Scientist: How does a binder grip a site made mostly of loops, where proline, tryptophan and leucine lie among acidic side chains and backbone groups that need polar partners? The target is a nucleotidyltransferase domain-containing protein from the Bacteroidota/Chlorobiota group.

Its sequence is: MPYGLSENILRQLTAVFDKYIQINEVILYGSRAKGNYNEGSDIDLTIVGDQLDFSILQQVNTDIDQLNLPWLFDISDYKTINNKKLIDHINRVGITIYKEEQ

The starting 93-residue minibinder is: SSEDDEELLEEYRRIVRRFILKYRGKSPRAEVILLRVLRLSNTPEEFEERLEEIIEEMAEAPESFPREQLEILEELLEELRRARRRRRDDDDD

In silico complex, binder last:
């Protein structure tokens, strides 16, 4: 399975992301991007989009909650991250799982 | 009726909270999932449906979910179903 995520999960996530023109790219960066799994957050995602704001991010979180999946997601807005070590980590090991064609 | 659904859902909440306490430390995932399902469900039927869907997805991904975590949720679902049946049997008396 690509990225440790099933095609079914990726399809459901893509359907959520497609609803938001503000989402340009979604990057998987936590233990799943490294191939390590643990019992904390299962799937760490950060969203790239110049027009993304907190309201849209909350709507995305709500939509993903409604998918009713047993995996635990952590979802953030890439441009609001100010932890340099986290930014370096994402840039080094992050895997793009969604990209809008424009 | 709506009052019967609200009473049964409140009983579901009590059962779920007891399960969370019973399995705290053994399945942190169950606590997060069950609190989410409680938040999203307005009727007992919605709660059971969401819990059933989660159990089905976990069963299809055994590499991601230890069997004991699935068994905890299956035990809960059976207890909720028993509570629902008891209320219907009491109504028949």

Colleague: All structures and binding outcomes here are computed, not measured. The binder initially covers target P70, W71 and L72 with helices 2 and 3 and the following loop, while its R29 and R39 form salt bridges with target D42 and D65.

Scientist: Should V32->A with I33->L be considered a gain-of-binding variant?

Colleague: Yes, it is predicted to gain binding and becomes the working design. In helix 2, the smaller alanine still touches target L72. The leucine keeps isoleucine's contact with target P70 and adds L72, while binder I54 also reaches P70. The pair may fit this nonpolar patch better, though neither mutation can take sole credit.

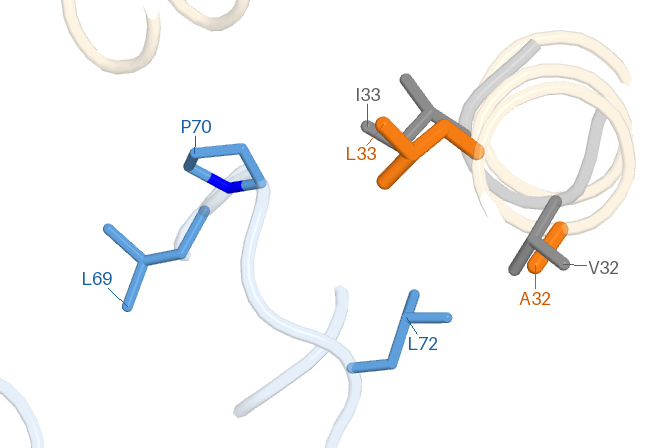
V32->A and I33->L beside target L69, P70 and L72, with old side chains gray, new ones orange and target residues blue. These views use one predicted model apiece and draw its polar contacts as dashes; the text goes by what most predictions agree on, which may be fewer bonds.

Scientist: In which direction do R29->Y and A32->Q push binding?

Colleague: Sharply downward in the prediction, with no reliable bound arrangement. Binder R29 pairs with target D42 and hydrogen-bonds to the P70 backbone. Tyrosine lacks its charge, and glutamine may crowd target L72 where alanine fits.

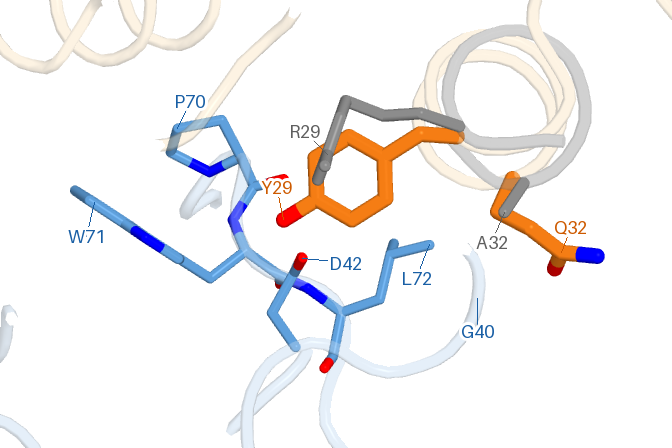
R29->Y and A32->Q overlaid on the earlier pose, near target D42, P70 and L72.

Scientist: Can I order R36->Y with E57->D without worrying about losing binding?

Colleague: No, predicted binding drops steeply, and the binder's placement becomes uncertain. Its R36, in helix 2, lies against target D65 and N68 and hydrogen-bonds to the L69 backbone, which a rigid ring may be unable to reach. Aspartate also shortens a helix 3 side chain resting on target P70 and W71.

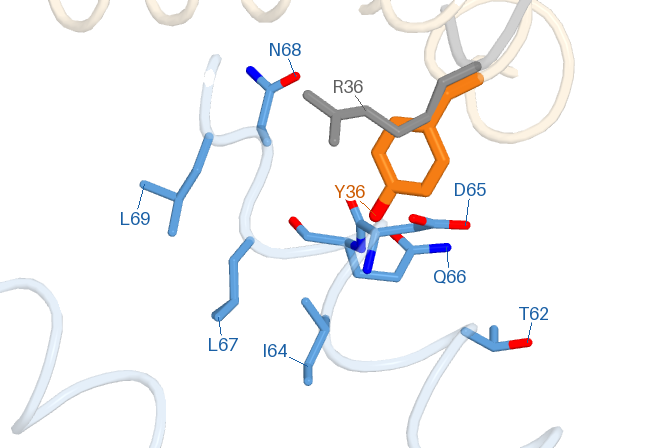
R36->Y overlaid on the earlier pose, near target D65, N68 and L69.

Scientist: Briefly: F65->L with Q69->Y, and binding?

Colleague: The pair is expected to impair it severely, leaving no dependable complex. Binder F65, in the loop, covers target P70 and W71, and both rings generally suit an aromatic partner. Binder Q69, in helix 4, has no consistent target contact, so its part is unclear.

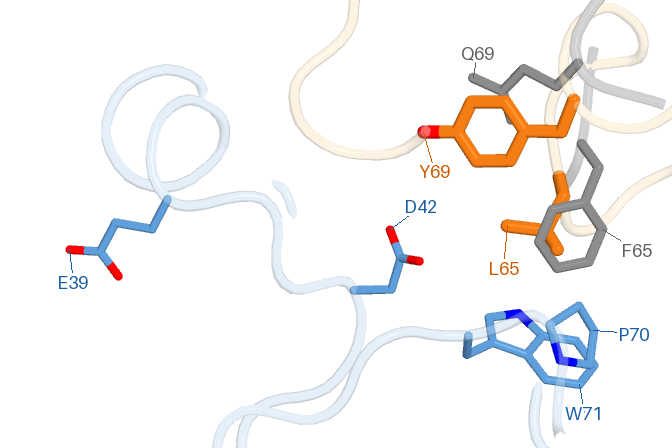
F65->L and Q69->Y with target E39, D42, P70 and W71.

Scientist: Estimate whether R29->Y with L33->P improves, impairs or maintains binding.

Colleague: It likely impairs it greatly, as the prediction finds no settled binding mode. Tyrosine cannot form the salt bridge to target D42. Proline replaces the leucine touching target P70 and L72 and, lacking a backbone NH, may distort helix 2.

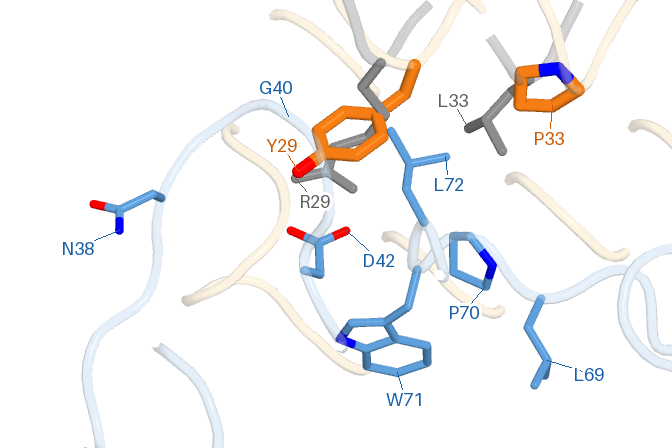
R29->Y and L33->P overlaid on the earlier pose, near target D42, P70 and L72.

Scientist: Does R36->Y with I54->V count as a gain of binding?

Colleague: No, a large loss is predicted, with the interface unresolved. Again the arginine that bonds to the target's L69 backbone goes. Valine also trims a carbon from the helix 3 side chain touching target N68 and P70, possibly loosening the fit.

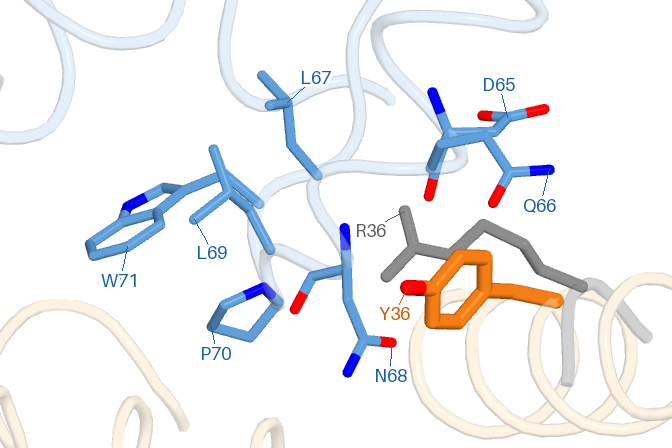
R36->Y overlaid on the earlier pose, along target D65 through W71.

Scientist: Which way do P28->A, I54->V and S64->E push binding?

Colleague: Far downward, by prediction, with no trustworthy new contacts. Binder P28 only grazes target E39. Valine may weaken packing against target N68 and P70, while glutamate puts a charge where the loop's serine meets target W71. Their effects cannot be separated.

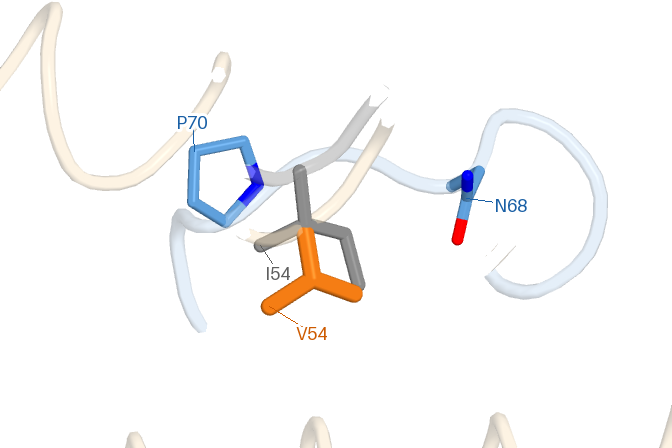
I54->V overlaid on the earlier pose, beside target N68 and P70.

Scientist: Can I order A32->G, L40->H and I54->F together without risking binding?

Colleague: No, expect a severe drop, as the modelled binder has no clear seat. Glycine removes the methyl touching target L72 and may loosen helix 2. Histidine changes the surface against target D65 and Q66, and phenylalanine may be too bulky beside target N68 and P70.

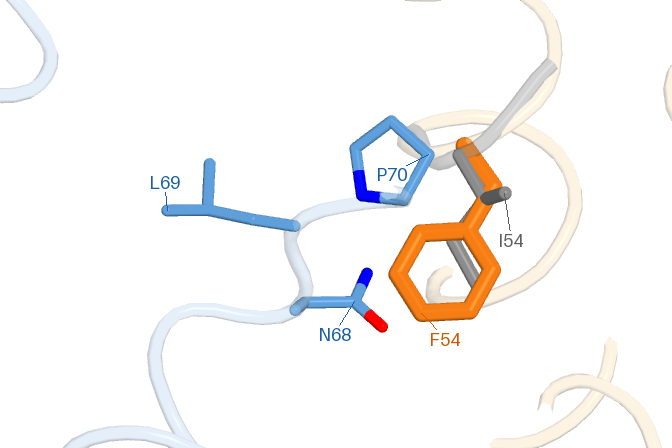
I54->F overlaid on the earlier pose, beside target N68, L69 and P70.

Scientist: In brief, what do L33->P and Q69->L do to binding?

Colleague: They impair it heavily in the prediction, and the docking is unreliable. Binder Q69 has no stable target partner to lose, so I suspect the proline, which sacrifices leucine's packing against target P70 and L72 and may bend the helix.

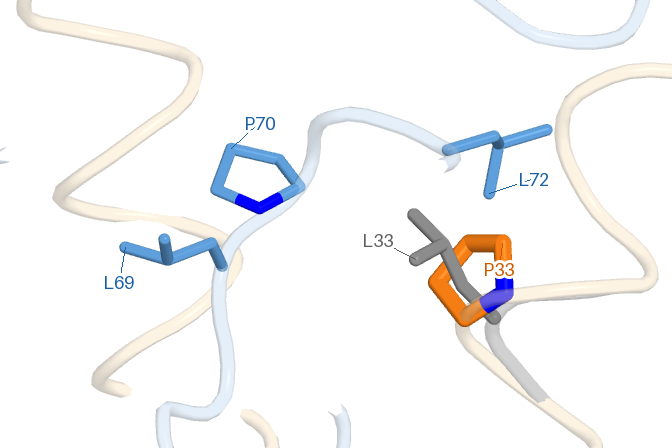
L33->P overlaid on the earlier pose, beside target L69, P70 and L72.

Scientist: What is your estimate for L33->Q with M58->L?

Colleague: Binding is predicted to be much weaker, with no well-defined complex. Binder L33 and helix 3's M58 both touch target P70. Glutamine brings a polar amide to that nonpolar patch, and branched leucine may not follow methionine's flexible path.

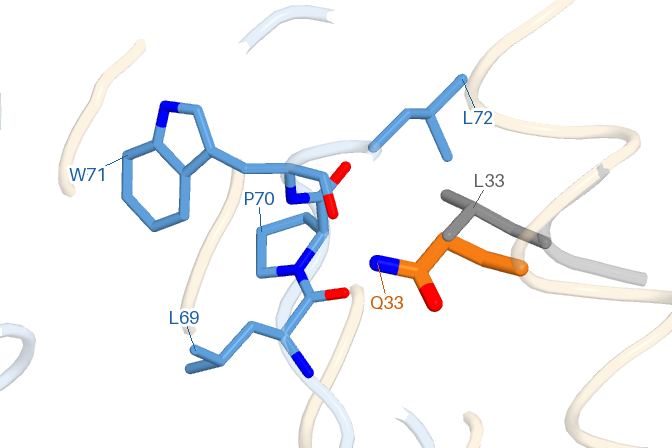
L33->Q overlaid on the earlier pose, beside target P70, W71 and L72.

Scientist: Is E53->A with I54->L and S64->P a gain-of-binding variant?

Colleague: No, it loses much of its computed binding, and its orientation is uncertain. Alanine cannot keep helix 3's hydrogen bond from E53 to target N68. Leucine shifts the branching beside target N68 and P70, and proline may constrain the binder loop at target W71.

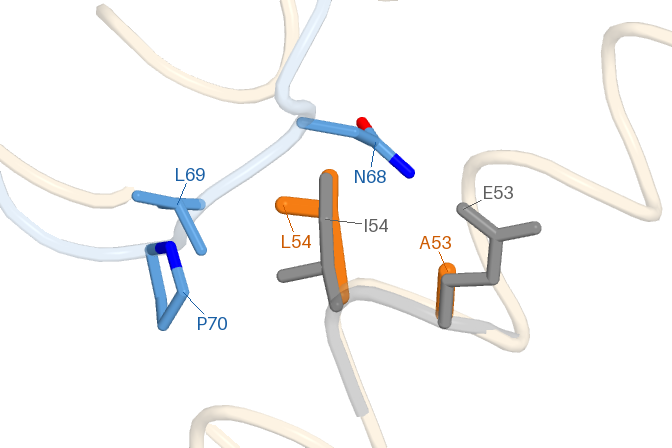
E53->A and I54->L overlaid on the earlier pose, near target N68, L69 and P70.

Scientist: Where do L33->A and R39->Y send binding?

Colleague: Steeply downward, according to the prediction, which cannot place the binder reliably. Alanine probably leaves a gap over target P70 and L72, while tyrosine forfeits helix 2's salt bridge with target D65.

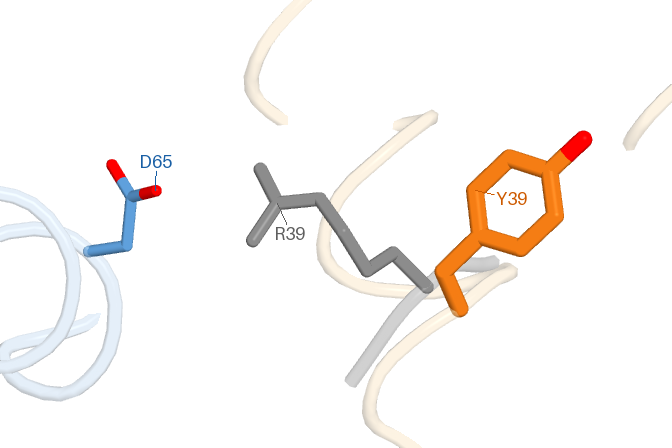
R39->Y overlaid on the earlier pose, beside target D65.

Scientist: Can I order P62->A with S64->Q and expect to keep binding?

Colleague: Yes, predicted binding improves, and this becomes the working design. In the binder loop, S64 only rests against target W71. The longer glutamine touches target G4, Y37 and W71, hydrogen-bonding to the target's R32, W71 and G4 backbone. That network plausibly helps, although binder position 62, without a lasting contact before or after, could affect loop shape.

Elsewhere, binder R29 gains a hydrogen bond to the target's G40 backbone. Binder R36 trades packing against target N68 for a D65 salt bridge and a bond to the W71 backbone, and binder R50 loses a backbone hydrogen bond with target N68.

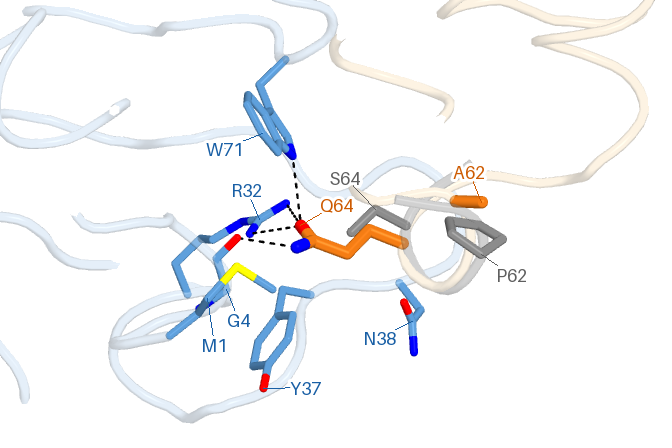
P62->A and S64->Q with target G4, R32, Y37 and W71.

Scientist: Briefly: R29->M with L33->A, and binding?

Colleague: A major loss is predicted, without a credible bound structure. Methionine can replace neither arginine's salt bridge to target D42 nor its bond to the G40 backbone. Alanine offers target P70 and L72 less surface than leucine does.

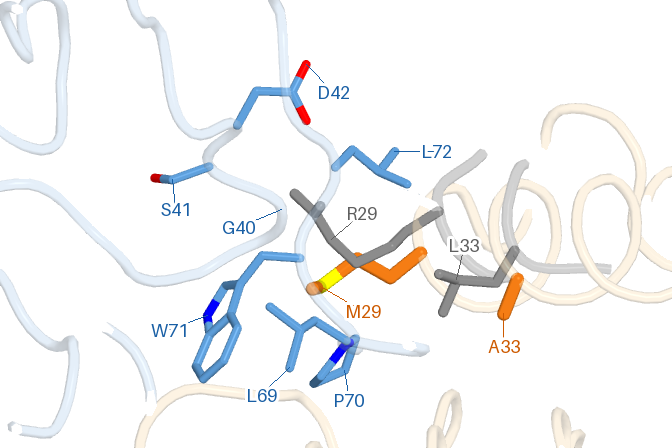
R29->M and L33->A overlaid on the earlier pose, near target G40, D42, P70 and L72.

Scientist: Estimate the effect of P28->R, E57->S and Q69->E together.

Colleague: They likely improve binding, by prediction, and all three join the working design. In helix 2, R28 forms a salt bridge with target D42 where proline has no steady partner. Binder R29 loses its own bridge to that aspartate, so the pairing changes hands. Serine keeps glutamate's contact with target P70, and binder position 69 still makes no consistent contact. These contacts alone do not explain the gain.

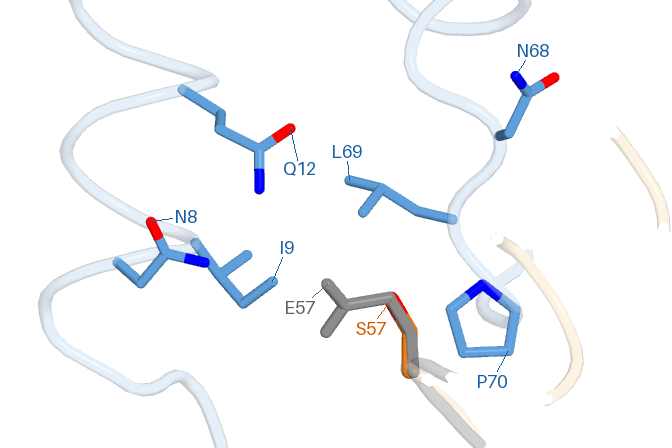
E57->S with target Q12, N68, L69 and P70.

Scientist: Should L33->W with Q64->W and F65->Y be considered a gain?

Colleague: No, modelled binding falls drastically, and the complex is poorly defined. Tryptophan may overfill leucine's space at target P70 and L72, and it is unlikely to reproduce glutamine's bonds to target G4, R32 and W71. Tyrosine adds a hydroxyl that may lack a partner beside target P70 and W71.

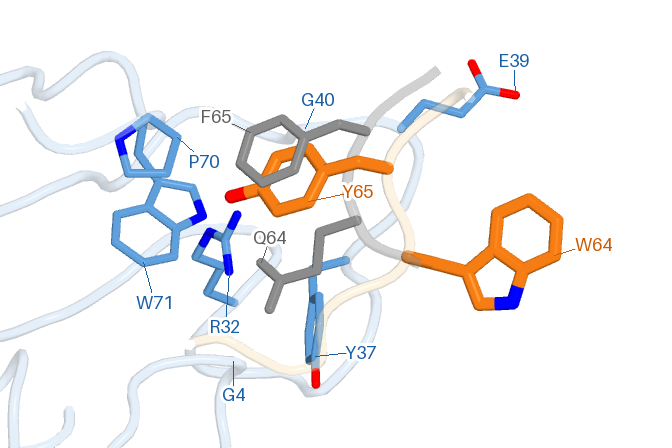
Q64->W and F65->Y with target G4, R32, Y37, P70 and W71.

Scientist: Which design is best overall?

Colleague: The one carrying P28->R, V32->A, I33->L, E57->S, P62->A, S64->Q and Q69->E. It is predicted to bind far better than the start, with a confidently modelled interface.

Its sequence is: SSEDDEELLEEYRRIVRRFILKYRGKSRRAEALLLRVLRLSNTPEEFEERLEEIIESMAEAAEQFPREELEILEELLEELRRARRRRRDDDDD

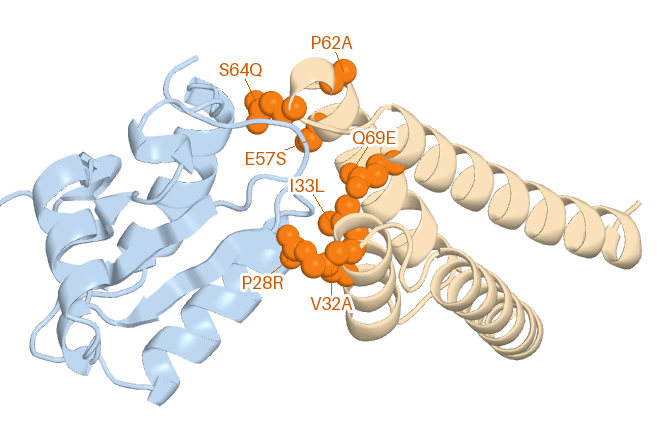
The final complex, with the target pale blue, the binder pale orange and side chains that differ from the start as orange spheres.

Scientist: What does this target want from a binder?

Colleague: The predictions favor closely fitted nonpolar cover for target P70, W71 and L72: the binder's small A32, aliphatic L33 and I54, flexible M58 and aromatic F65. Around that they favor arginines, with binder R28 at target D42, binder R29 at the target's G40 backbone, and binder R36 and R39 at target D65. Binder R50 and E53 supply hydrogen bonds to target N68, and binder Q64 offers an amide that reaches target G4, R32 and W71.

They disfavor variants that replace binder R29, R36 or R39 with neutral residues, reshape I54 or F65, or put proline or a polar, tiny or very bulky side chain at position 33. Every variant combines mutations, so each single-position preference remains an inference.